The starting design was a 121-residue nanobody against an AAA-ATPase-like domain-containing protein from Thermotogae.

Target sequence: MKKLPIGVQDYKEIIEENYIYVDKTKYIFNLIDSGKFYFLSRPRRFGKSLTVSTLYYLFKGEKELFKGTYIYDKWEFKEYPVIKLDMSDNTLTTYDEFIDSLDERIGELYREYDISPIKNNLPTKFGHLITELSKKYKEKTVILIDEYESPILEHINNKEKAEEFRAFLREFYKKVKTKDEYIKKENNKCNTV

Starting nanobody: QVQLVESGGGSVQAGGSLRLSCAASGVISGIDIMGWFRQAPGKQREFVAAILLETGRTYYADSVKGRFTITRDNAKNTMYLQMDSLKPEDTAVYYCNAISLFGESDDGFYWGQGTQVTVSS

The two are predicted to dock like this:
Amino acid sequence: MKKLPIGVQDYKEIIEENYIYVDKTKYIFNLIDSGKFYFLSRPRRFGKSLTVSTLYYLFKGEKELFKGTYIYDKWEFKEYPVIKLDMSDNTLTTYDEFIDSLDERIGELYREYDISPIKNNLPTKFGHLITELSKKYKEKTVILIDEYESPILEHINNKEKAEEFRAFLREFYKKVKTKDEYIKKENNKCNTV
Amino acid sequence: QVQLVESGGGSVQAGGSLRLSCAASGVISGIDIMGWFRQAPGKQREFVAAILLETGRTYYADSVKGRFTITRDNAKNTMYLQMDSLKPEDTAVYYCNAISLFGESDDGFYWGQGTQVTVSS
Repeated sequence: MKKLPIGVQDYKEIIEENYIYVDKTKYIFNLIDSGKFYFLSRPRRFGKSLTVSTLYYLFKGEKELFKGTYIYDKWEFKEYPVIKLDMSDNTLTTYDEFIDSLDERIGELYREYDISPIKNNLPTKFGHLITELSKKYKEKTVILIDEYESPILEHINNKEKAEEFRAFLREFYKKVKTKDEYIKKENNKCNTV
Repeated sequence: QVQLVESGGGSVQAGGSLRLSCAASGVISGIDIMGWFRQAPGKQREFVAAILLETGRTYYADSVKGRFTITRDNAKNTMYLQMDSLKPEDTAVYYCNAISLFGESDDGFYWGQGTQVTVSS
């Protein structure tokens, strides 16, 4: 008997640990085809994280995880380098703590892909990572940013703090536009910064 | 720039309803979030509700959850705040707000002039 996926948000865990999975891969396929998958925020808590996780394994080329799903025979499952960021991880933190946390995550990606890091501000490090991943793997880089609005909305009642987060995020997300030639795009336009 | 015009404010008795509107005009293509703030006399301006324009995801302050509903009409570039079960503590000037997350402007926060809501006991 399959288990209910209570508190489980990882697609691979759901499939491998025999949890109940309602096949959302038709929705996923349509999302990719429409070109609106680069920055995710959704009204349903459970479906949001699972959607990003599903996209991650899709672009990592883990085809066997999708056996028996709608998308299995409709997608090539080509492997790409993937940058996956969850901007909600430190929801009640100071600006400095948020920056440190994001810097740690970028550092993890440098190590995961064996890329030599640079010493610079975070937007520059993010842009460097996008470029170097594409060069190393000879593929466009896939970028998945979950909860992209959260750092601003968590601080919305403090205008000065909200402006501080917005100013940083504008420069950080701008790299998606300025590194466009290194970023994987399907038949659809990338959401710009 | 973006111009925001609120309407629909007024006076109502406790338990009543009002619907606020915010019409956006100007360079609206760079706006990512629209929402409502309010300011009661002698208090700081506080968040009420927001909606992400791309996805329709909504956010509410705890004090209004279950009573207020934010929606928008894409065709008219208009955002609405349906306010039900109003209480005297909801009395405030309500401000429409727009936020640009990805725009190139240095100032990504835009405000309307405000509309008065008065709830009498």

Numbering is sequential along each chain, without antibody conventions. All structures and effects on binding described here were computed, not measured in a laboratory.

The binder's CDR3 lay along the target helix carrying R166 and R170, with binder L101 and F102 against target Y148. CDR2 faced target S41 to P43, E147 and E149, while framework F37 and F47 covered target I156. Each mutant was made from the best design so far, the parent sequence.

## Mutant 1: I33S/L52F

Binder I33 in CDR1 packed against target L153, and binder L52 in CDR2 against target E149. Following I33S/L52F, the complex showed severely impaired predicted binding. The model could not place the binder reliably. Lost hydrophobic contact, crowding or both may have been responsible.

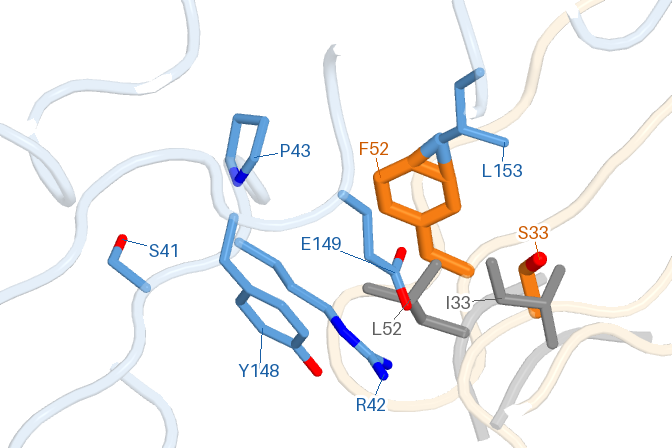
I33S/L52F near target Y148, E149 and L153, with old side chains gray, new ones orange and target residues blue. Dashes in these pictures mark polar contacts in a single prediction; the description keeps to bonds found in a majority of the models.

## Mutant 2: R57Y/S100D

Binder R57 formed salt bridges with target E147 and E149 and hydrogen bonds with target S41 and R42. The backbone of binder S100 bonded to target R166. Versus the parent sequence, R57Y/S100D was predicted to be the weaker binder. Its position was uncertain, and neither substitution could be singled out.

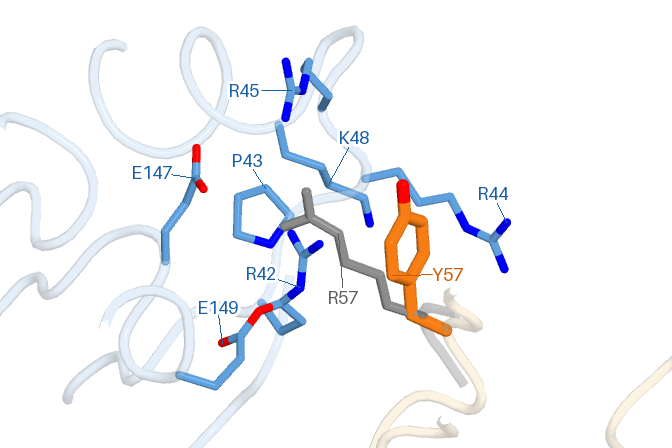
R57Y near target R42, E147 and E149.

## Mutant 3: S105A

Binder S105 in CDR3 hydrogen-bonded to target R166 through its backbone. Predicted binding after S105A was on par with the parent's, and the parent was retained. Alanine's backbone reached both target R166 and R170, suggesting that the hydroxyl was dispensable.

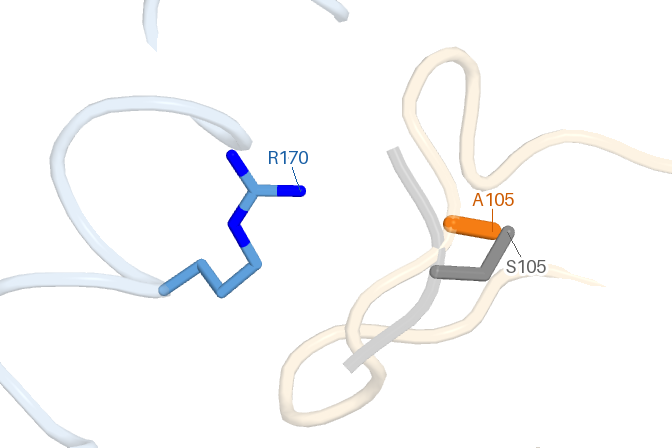
S105A beside target R170.

## Mutant 4: R57S

This substitution shortened binder R57, which bridged the target's S41 loop and its glutamates E147 and E149. In silico, R57S left affinity about the same and was not adopted. Serine kept only a hydrogen bond to target S41. The salt bridges apparently gave little net benefit, perhaps offset by repulsion from nearby target K48.

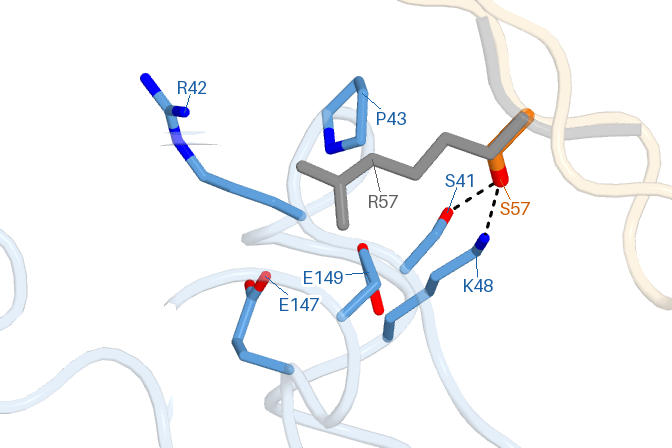
R57S near target S41, K48, E147 and E149.

## Mutant 5: T55N/Y59L

In CDR2, T55 rested on target S41, while Y59 hydrogen-bonded to target E149 and packed against it and L153. Following T55N/Y59L, predicted binding was essentially unchanged, so the parent stayed. Binder N55 bonded to target S41 and the R42 backbone, but binder L59 only grazed target L153 and I156. Gains and losses may have cancelled.

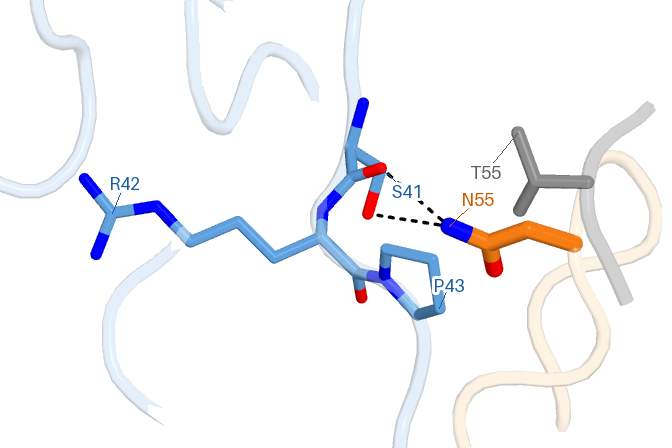
T55N beside target S41, R42 and P43.

## Mutant 6: G103L

Binder G103 in CDR3 lightly brushed target R166 and R170. Versus the parent, G103L was predicted to bind more weakly. No dependable binding arrangement emerged. A bulky hydrophobic group may have suited this arginine-flanked loop poorly.

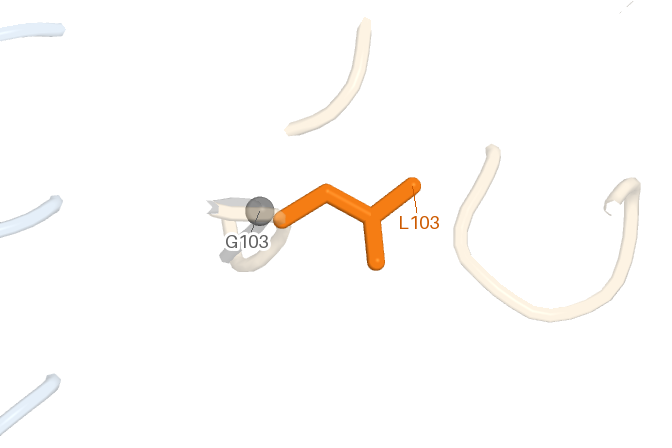
G103L, with no target residue close enough to draw.

## Mutant 7: L52F

Here binder L52, which lay against target E149, was replaced alone. Modelled binding after L52F was worse than the parent's, and the binder's placement was again uncertain. The ring was plausibly too large for the space. The drop was smaller than in mutant 1, suggesting that I33S had added harm there.

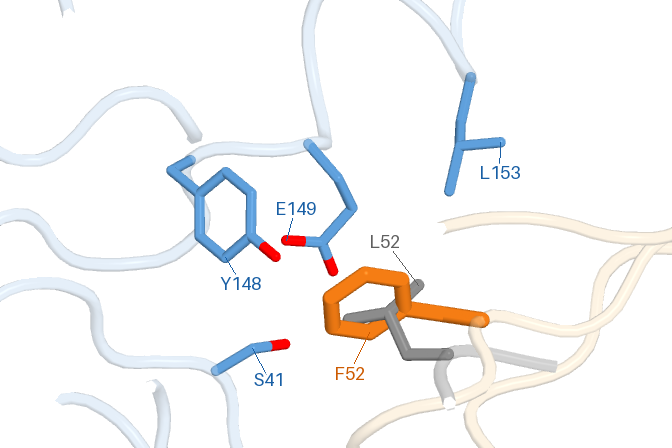
L52F near target S41, Y148, E149 and L153.

## Mutant 8: T55S

Binder T55 packed against target S41. In silico, T55S raised affinity, and this mutant became the parent sequence. Serine scarcely touched target S41, and binder R57 lost its bond to the target R42 backbone, so the contacts did not explain the gain.

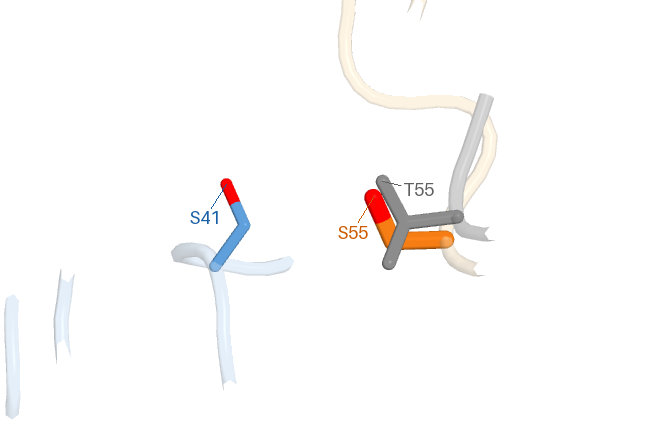
T55S beside target S41.

## Mutant 9: F109W

Binder F109 in CDR3 lay on target A162, E163 and R166. Following F109W, the complex showed improved predicted binding, and the substitution was carried forward. Tryptophan covered target I156, K159, A162 and E163 and hydrogen-bonded to E163. Binder I99 now met target R166, and binder L101 reached target Y173, though a few other contacts lapsed. The larger indole, with its NH donor, probably suited this partly hydrophobic, partly charged surface.

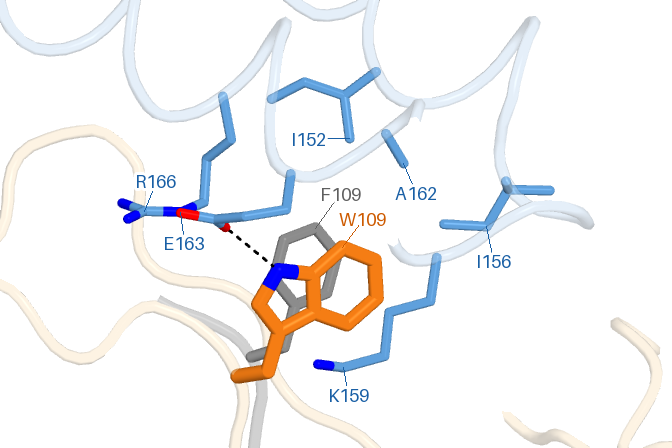
F109W among target I156, K159, A162, E163 and R166.

## Mutant 10: S100F

Binder S100 engaged target R166 through a backbone hydrogen bond. Versus the parent, S100F was predicted to be the weaker binder. The bond survived, but the ring found no target contact. It may have strained CDR3, although the contacts gave no clear explanation.

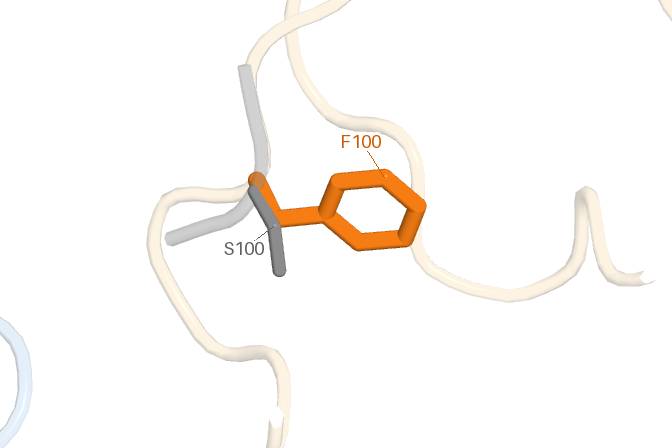
S100F, with no target residue close enough to draw.

## Mutant 11: D32N/Y59Q

Binder D32 in CDR1 had no consistent target contact, while binder Y59 bonded to target E149 and packed against L153. Predicted binding after D32N/Y59Q was better than the parent's, making this the new parent sequence. Binder N32 and E54 both hydrogen-bonded to target Y148, binder Q59 kept the L153 contact, and binder I33 shifted onto target I152. Removing a negative charge near target E149 may have helped, but neither substitution was tested alone.

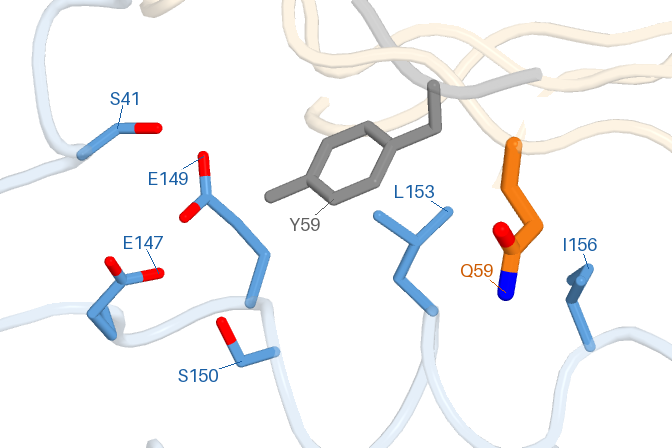
Y59Q near target E149, S150, L153 and I156.

## Mutant 12: R57Q

Binder R57 now formed a salt bridge with target E147, bonded to target S150 and leaned on target L153. In silico, R57Q left affinity roughly unaltered, and arginine was retained. Glutamine kept only the L153 contact. As with R57S, the charge appeared dispensable.

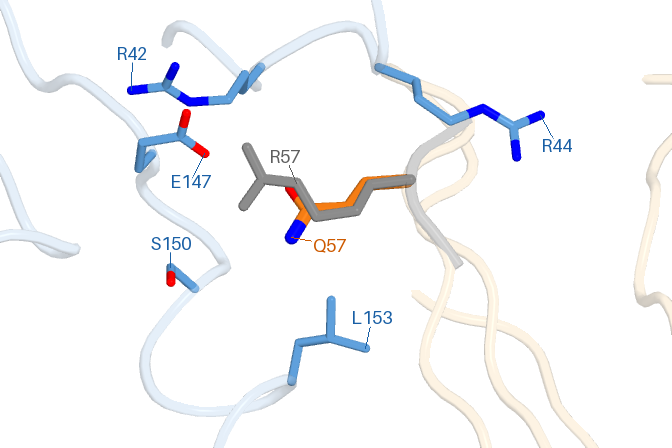
R57Q near target E147, S150 and L153.

## Mutant 13: G103D

In this parent, the backbone of binder G103 hydrogen-bonded to target R170. Following G103D, predicted binding was about the same, and glycine stayed. Aspartate preserved that bond without adding a salt bridge. The position thus seemed to accept a small polar side chain, whereas leucine had fared poorly in an earlier parent.

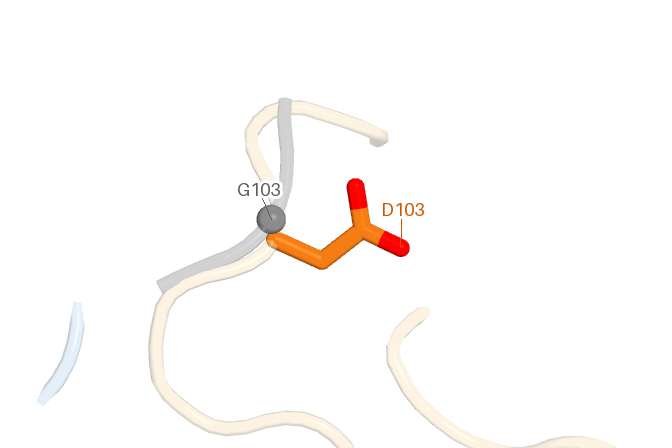
G103D, with no target residue close enough to draw.

## Mutant 14: N32G

Binder N32 hydrogen-bonded to target Y148. Versus the parent, N32G was expected to bind more weakly. Glycine lost that bond and only skimmed target E149, while binder S55 lost its bond to target S41. The amide probably helped hold CDR1 in place, something removal of the original charge alone would not provide.

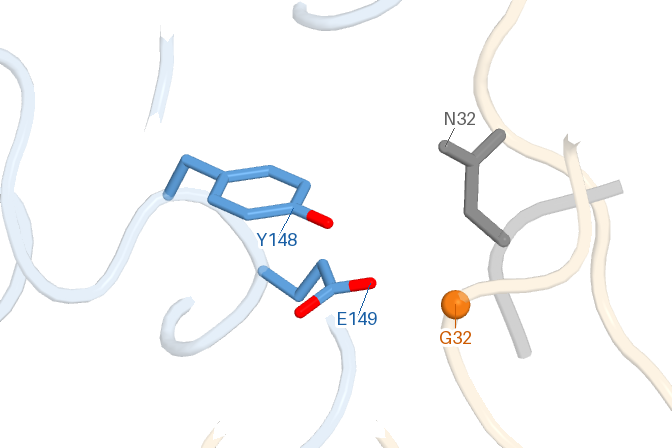
N32G near target Y148 and E149.

## Mutant 15: L101H

Binder L101 nestled among target Y148, I152, R166, L169 and Y173. Modelled binding after L101H was worse than the parent's. Histidine touched only target Y148 and E149, and binder N32 and E54 lost their bonds to Y148. The polar ring likely could not replace leucine in this largely hydrophobic pocket.

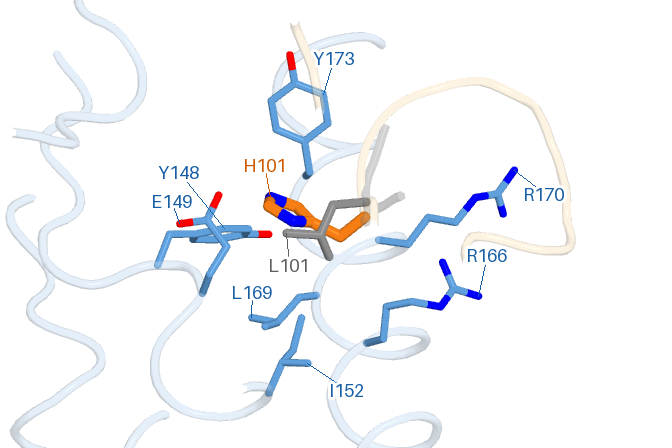
L101H among target Y148, I152, L169 and Y173.

## Mutant 16: S55Y

Binder S55 by now hydrogen-bonded to target S41 and packed against S41 and R42. In silico, S55Y lowered affinity. Tyrosine lay on target L40 and S41 without the hydrogen bond, and binder L101 lost contact with target R166. With serine outperforming both threonine and tyrosine, this loop seemed to favor a small polar neighbor.

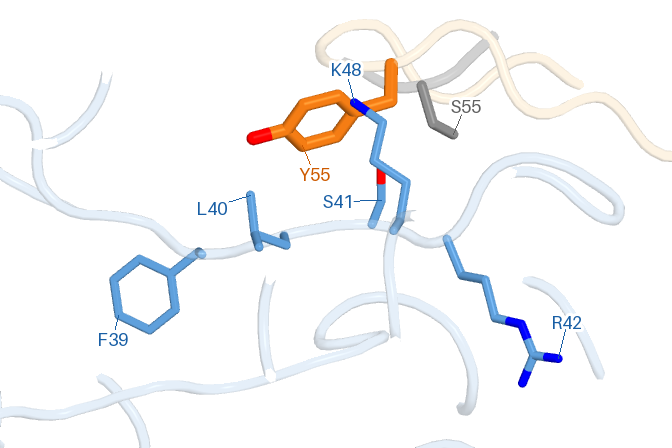
S55Y near target L40, S41 and R42.

## The final design and the target's preferences

The best design was mutant 11, carrying D32N/T55S/Y59Q/F109W. Its predicted binding was far better than that of the starting design, and its interface was modelled with confidence.

Final sequence: QVQLVESGGGSVQAGGSLRLSCAASGVISGINIMGWFRQAPGKQREFVAAILLESGRTQYADSVKGRFTITRDNAKNTMYLQMDSLKPEDTAVYYCNAISLFGESDDGWYWGQGTQVTVSS

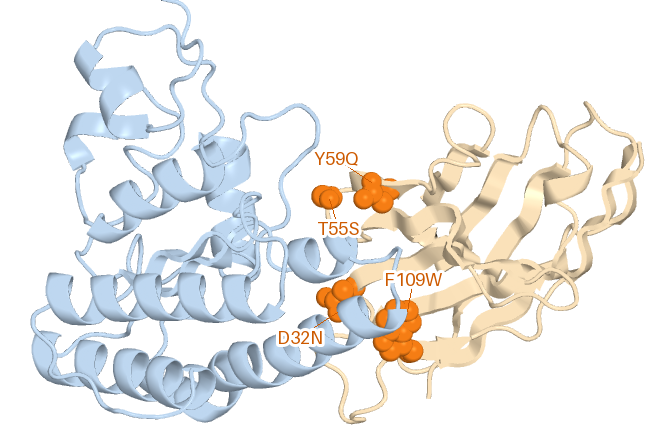
The final complex, with the target pale blue, the binder pale orange and side chains that differ from the start as orange spheres.

The predictions favored a hydrophobic anchor in CDR3, with leucine at binder 101 in the pocket of target Y148, I152, L169 and Y173. Beside it, binder F102 met target F39, Y148 and Y173, though it was never varied. Tryptophan was preferred at binder 109, covering target I156 to E163 and supplying a hydrogen bond. Target R166 and R170 were held mostly by the CDR3 backbone, plus a salt bridge from binder D106 to R170.

In the other loops, the predictions favored asparagine at binder 32 to bond with target Y148, leucine at 52 against target E149 and L153, and serine at 55 beside target S41. Binder I33 and Q59 completed the contact with target I152 and L153, although neither position was changed alone, and the untested framework residues F37 and F47 covered target I156. Binder 57 tolerated serine or glutamine, 103 aspartate, and 105 alanine.

The substitutions predicted to be worth avoiding were large aromatics at binder 52, 55 and 100, leucine at 103, glycine at 32 and histidine in the hydrophobic pocket at 101.